# Reading a minibinder interface, one substitution at a time

The target is a cyclic nucleotide-binding domain-containing protein from Pseudomonadota: MVKPENLGRIIDEHPFFQGIDAPLRELLIGCAANERYDAGQFLFRQGQSAEKFFLIRAGTVAVEIDQPGRPPIIIETIAEGDIAGWAWMVAPYQSTFDARAMNLVRALSFDAQCLRRKMEVDPALGFEVMRRFVPVMAHRLAAARLQMLDLYGPTKKPKAAKPAKPEKAEAKSKGKNRAADARLEKATGKKKKDG

The starting design is a 92-residue minibinder with three helices: NNPFIRVLKQFESLYKEIKKLIKKFKNDPEKYAQLKSMESRTKALLIEFIKLLAVAMDNPNDKDAIRKIRKVVRKLEDVEDEFEDFKRRYDN

Backbone model:
């Protein structure tokens, strides 16, 4: 059951909801609930129907690949103000990762079925809901790629397939060269294009 | 900066500009219809972009999702060109 009084203040104060109009705010409140997870508890599990997504209000959630008989691999962590759970958006609506509380987590959960029904009734509001997720997904996509690269860091990977960045040089404009060893890039160092 | 964020900002700005002009031309049925078509297509393509981001979240190495995102961006650029042409001809 949604508790509008408690949730209204939480939603009004959270940056994710900044700038929403009243109809969108009421739609979200109607599908939201406060939830609490102790360290070690799972917000959702790999392979199961994606019935909720979560906006993290406090604490940290580990997104993990479960490996039977082995320790899980943490592929990213999700902190306050970020969202966990994307599979509710795209068929087959099945969670791809585990989400586990690393400490005490407080979150707003949103019932995916509730949202889908309301978005079917009001497609314009549905678009506004979807649009608000883009900055979060885009930011996390960049972070996830960086974390995946760390899985192949120099301690284990033979240096071969992945050219470490030996560089620091002028970060972005580089006309540099990578000739024999220290400069893995091409040594021409002439003008290059950005973009 | 993040290329997905650049796409979002560019075409969200386009979407907002189209909506602004819709208000300006609300009493001109032909131009209103053109702007509504651009608005609808921009929204549909942004939704497709968002869904493709969600696919990429589940499989960061999915080159097919990235390729489809590039297709969506090209279609959004086509709408942007159409809107700029509309502005050149009718927005004085």

The site centres on a helical stretch of the target from F127 to L141, with W86, V90 and T96 in nearby loops. The binder lays its first two helices against this surface. All structures and binding changes here are computed, not measured in the lab.

Each mutant is compared with the parent, meaning the best design so far.

## The second helix, positions 50 to 57

Q: Binder M57 nestles against target W86, M137, R140 and L141. Is M57→E expected to enhance or reduce affinity?

A: It is expected to reduce it sharply, so the parent stays. The mutant has no reliable predicted pose, which leaves no new contacts to inspect. Glutamate might seem a partner for target R140, but the other neighbours are hydrophobic, and stripping water from a charge among them probably costs too much.

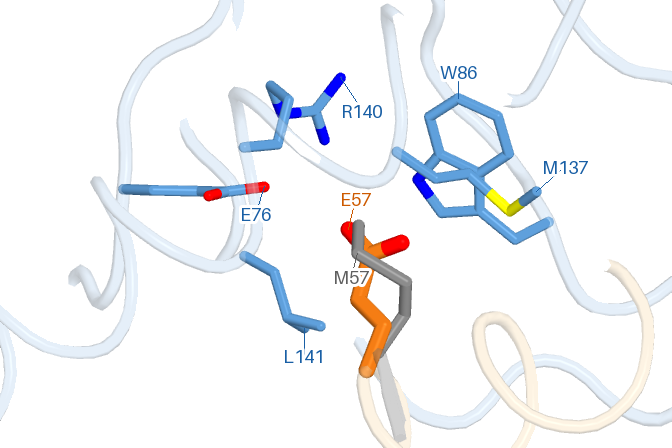
M57→E beside target E76, W86, M137, R140 and L141, with the old side chain gray, the new one orange and target residues blue. Only one of the repeated predictions is pictured each time, with dashes for its possible hydrogen bonds; the text counts only contacts that most of the models share.

Q: One helical turn away, binder L53 rests on target M137 and L141. Suppose we need a binder at least as good as the parent. Does L53→K clear that bar?

A: No, it is predicted to fall far short, and its placement on the target is uncertain. Lysine has a long hydrocarbon stem, but its charged tip is presumably unwelcome on this nonpolar patch.

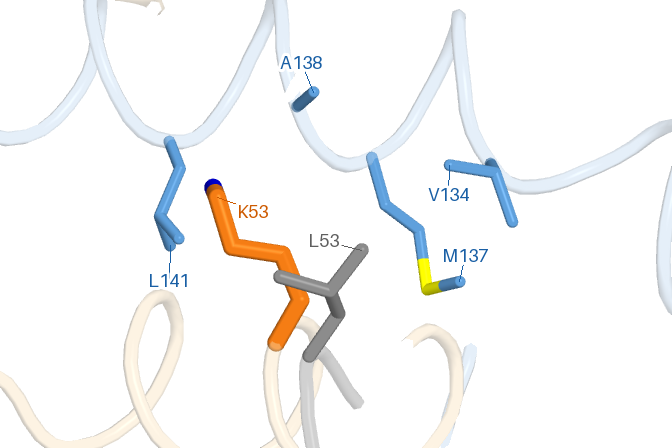
L53→K with target V134, M137, A138 and L141.

Q: Take the same leucine, against target M137 and L141. Does L53→S reduce affinity?

A: Yes, predicted affinity decreases, and no dependable pose emerges. Serine is uncharged but small and polar. Together, the two mutants suggest that this position needs hydrophobic bulk.

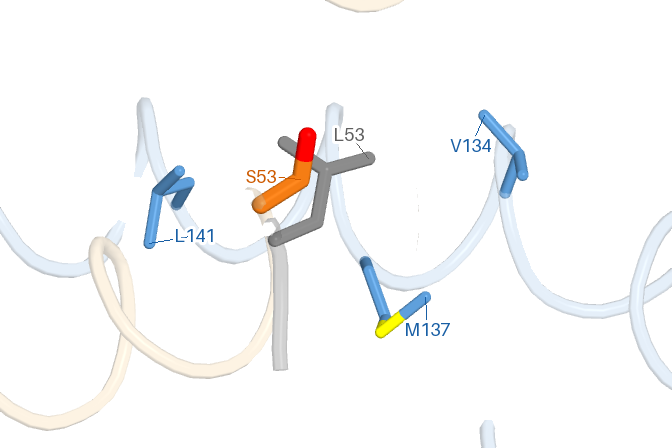
L53→S with target V134, M137 and L141.

Q: Binder I50 touches target M130 and V134. How would you characterise the impact of I50→E on the bound state?

A: The modelled bound state is strongly destabilised. The mutant cannot be placed with confidence, but the parent's contacts suggest a reason: a carboxylate finds nothing in methionine or valine to offset its charge.

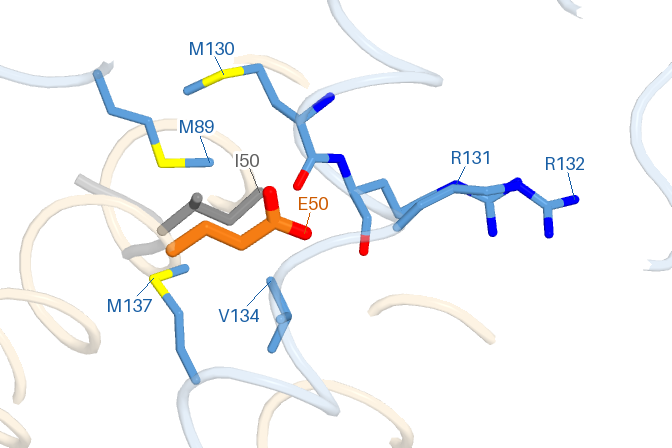
I50→E with target M89, M130, R131, V134 and M137.

Q: Return to binder M57, among target W86, M137, R140 and L141. Would you estimate that M57→D improves, impairs or maintains binding?

A: It is predicted to impair binding severely, with no trustworthy pose. Aspartate carries glutamate's charge on a shorter arm, so it likely pays a similar penalty while filling less of the space.

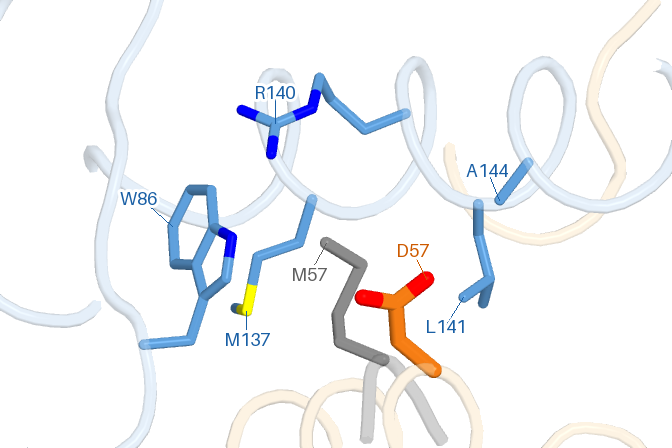
M57→D with target W86, M137, R140, L141 and A144.

Q: Now put an aromatic ring where that methionine meets target W86 and its neighbours. Is M57→Y expected to be affinity-enhancing or affinity-reducing?

A: It is expected to be reducing, though less drastically than the acids. The pose is again unresolved. All three replacements are consistent with a pocket that prefers a flexible, nonpolar chain to either a charge or a rigid ring.

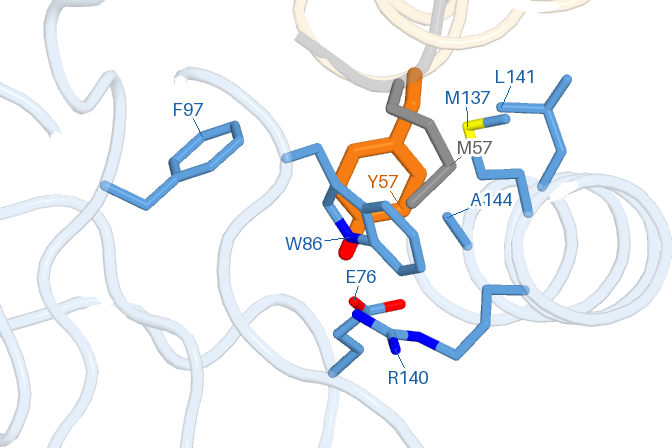
M57→Y with target W86, F97, M137, R140 and L141.

## The binder's N-terminus

Q: Binder N2 lies against target A138 and hydrogen-bonds to its backbone. Is the N2→W mutant at least as good as the parent?

A: No, its predicted binding is much weaker, and the starting design remains the parent. Without a credible pose, we can only infer that tryptophan gives up the hydrogen bond or is too large to sit so close to the target helix.

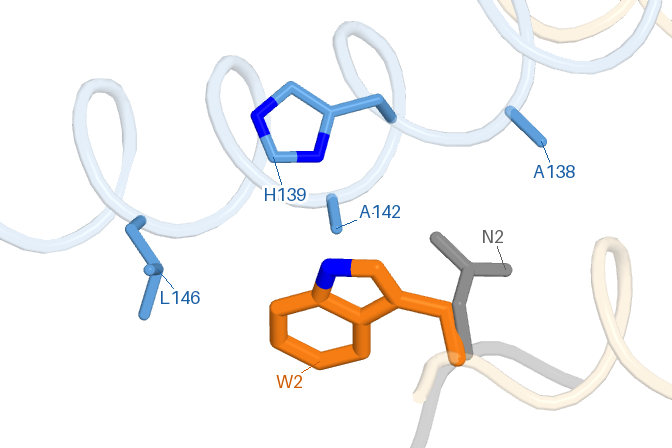
N2→W with target A138, H139, A142 and L146.

## Opposite target L141 and F127

Q: Binder A56, on the second helix, touches target L141. Does A56→L reduce affinity?

A: No, computed affinity increases greatly, and this mutant becomes the parent. L56 still meets target L141, but the pose shifts, bringing binder V55 onto target V90 and binder D58 onto target F97. Leucine probably covers more nonpolar surface than alanine can, and the new seating may contribute too.

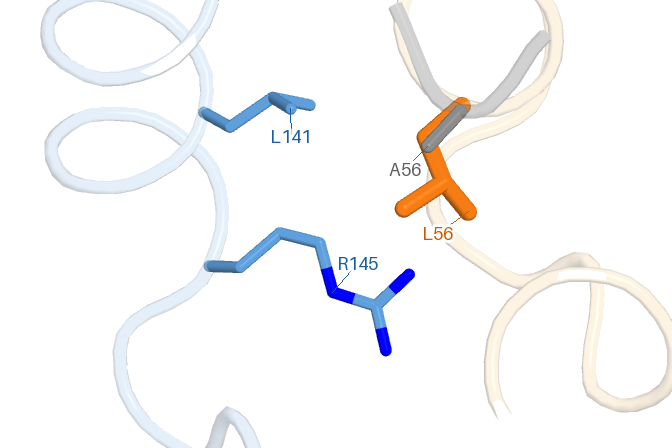
A56→L with target L141 and R145.

Q: Further back along that helix, binder K43 leans on target F127. What does K43→I do to the bound state?

A: The modelled bound state is stabilised, so I43 joins L56 in the parent. Isoleucine contacts target P123 as well as F127. As the binder resettles, its L8 and E12 gain packing against target R131, and its F49 against target V134, while its D58 leaves target F97. A branched hydrocarbon plausibly suits the proline and phenylalanine rings better than a charged side chain does.

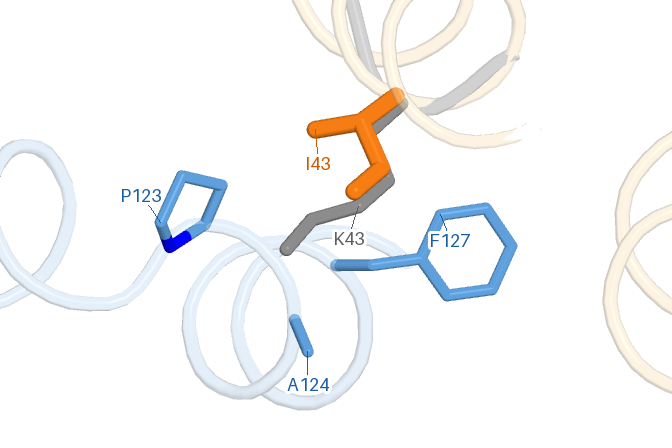
K43→I with target P123, A124 and F127.

## The loop after the second helix

Q: Binder N61 has no lasting contact with the target. What is your estimate for N61→F: does it improve, impair or maintain binding?

A: It is predicted to maintain binding, and the parent is kept. The pose moves and F61 reaches target M148, so a new contact need not bring a net gain.

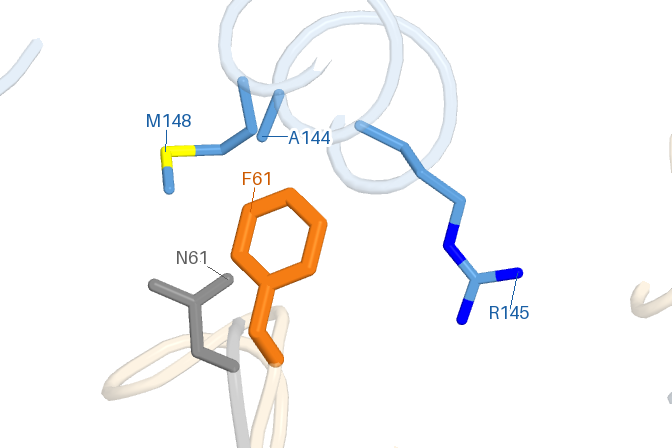
N61→F with target A144, R145 and M148.

Q: At the same unengaged asparagine, is N61→Y expected to raise or lower affinity?

A: It is expected to do neither, so N61 stays. The binder shifts, and the tyrosine only grazes target R145. Since neither ring helps, this position may be too peripheral to bury much surface.

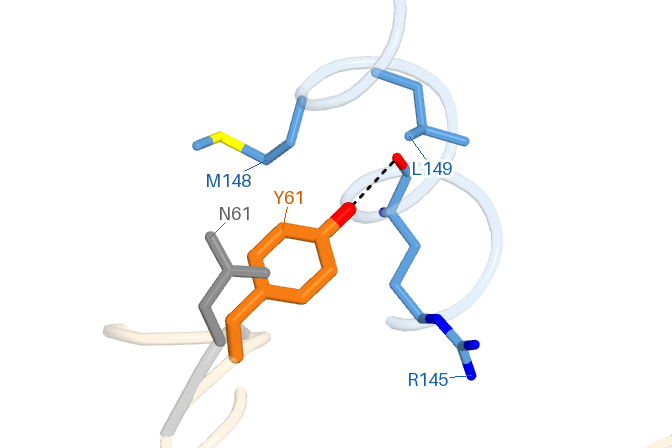
N61→Y with target R145, M148 and L149.

## The target's methionine cluster

Q: In the current parent, binder I50 sits among target M89, M130, V134 and M137. We need to match that parent at least. Does I50→V clear the bar?

A: Yes, it is predicted to surpass it, and V50 is carried forward. Valine keeps the target methionines but loses V134. The pose adjusts, with binder F11 now meeting target F127 and binder I47 meeting target M130. Unlike glutamate, valine preserves the nonpolar character, and being one carbon smaller may let its neighbours settle closer.

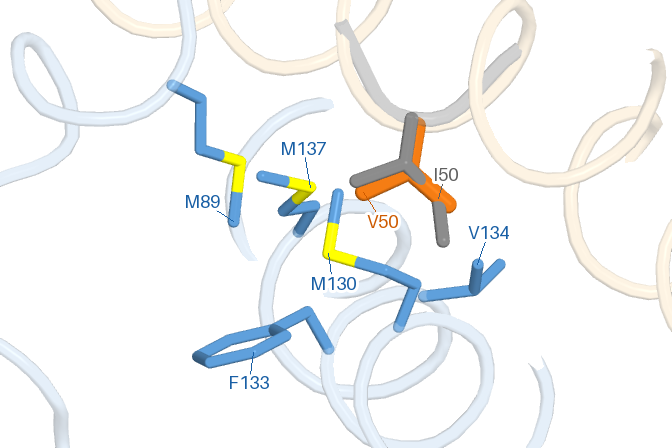
I50→V with target M89, M130, F133, V134 and M137.

## The end of the third helix

Q: Binder R88 makes no persistent contact with the target. Does R88→M reduce affinity?

A: No, predicted affinity holds steady, and the parent is unchanged. Methionine does not engage the target either, which probably explains why losing the charge matters little.

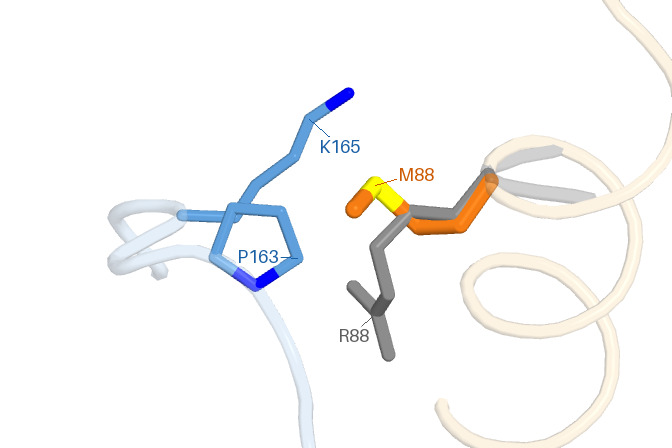
R88→M with target P163 and K165.

Q: How would you describe the effect of R88→H, at that same non-contacting position, on the bound state?

A: The computed bound state is essentially unaltered, and R88 is retained. Histidine also finds no stable partner, so this position appears to lie outside the interface.

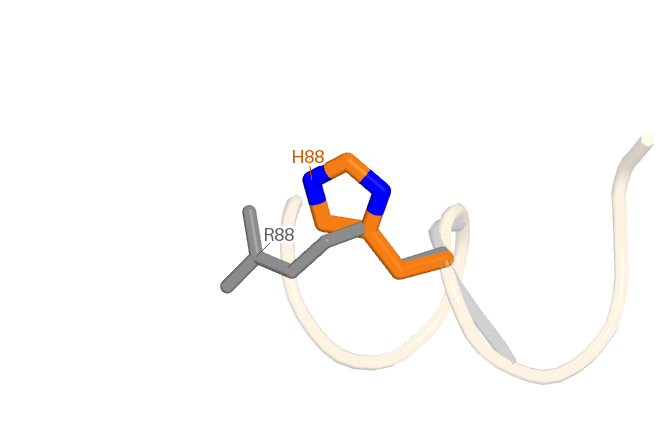
R88→H, with no target residue near enough to draw.

## The start of the first helix

Q: Binder F4 fits against target A138, L141, L146 and L151. Would you expect F4→M to improve, impair or maintain binding?

A: It is expected to maintain it, so the parent keeps F4. In a shifted pose, methionine holds on to target A138 and L141 but not L146 or L151. The contacts alone do not explain why that loss is tolerated.

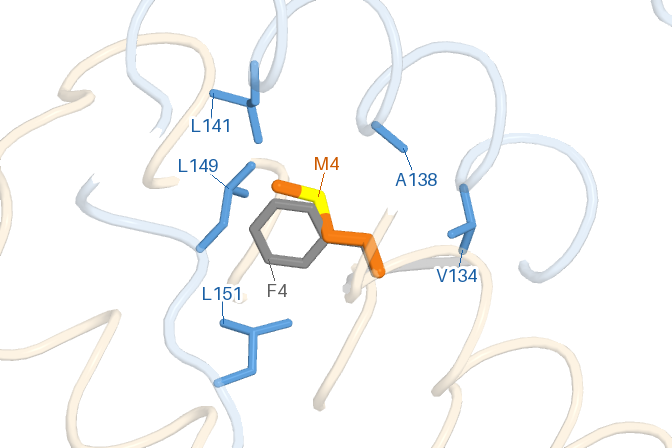
F4→M with target V134, A138, L141, L149 and L151.

## The whole interface

The best design combines K43→I, I50→V and A56→L. It has a confidently modelled interface and is predicted to bind far better than the start.

Its sequence is: NNPFIRVLKQFESLYKEIKKLIKKFKNDPEKYAQLKSMESRTIALLIEFVKLLAVLMDNPNDKDAIRKIRKVVRKLEDVEDEFEDFKRRYDN

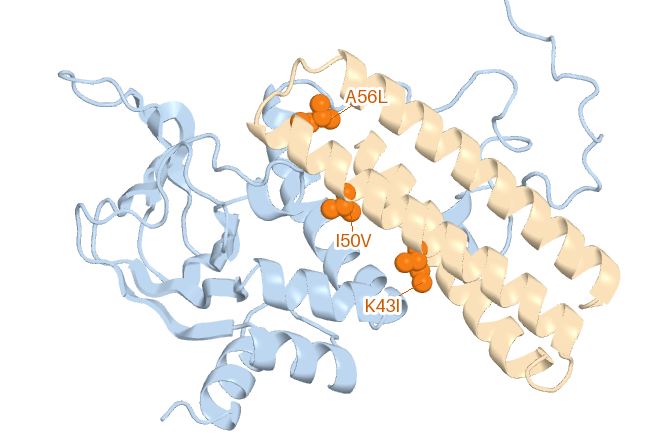
The final complex, with the target pale blue, the binder pale orange and the substituted side chains I43, V50 and L56 as orange spheres.

So what does this target want? The predictions favour a hydrophobic face on the binder's second helix, with each side chain sized to its place. That means isoleucine at 43 against target P123 and F127, a compact valine at 50 among the target methionines, and leucine at 53 against target V134 and M137. Leucine at 56 covers target L141, while a flexible methionine at 57 fits beside target W86.

Around this core, the first helix adds nonpolar packing, with either phenylalanine or methionine acceptable at position 4. Polar contacts line the edges: binder N2 with the backbone of target A138, binder E12 with target R131, binder Q10 with target Y152, and binder D58 with target T96. Of these, only N2 is probed by a substitution.

The predictions argue against acids at binder positions 50 and 57, lysine or serine at 53, tyrosine at 57 and tryptophan at 2. They show little to gain from the substitutions at 61 and 88, and favour refining the nonpolar fit where the second helix already meets the target.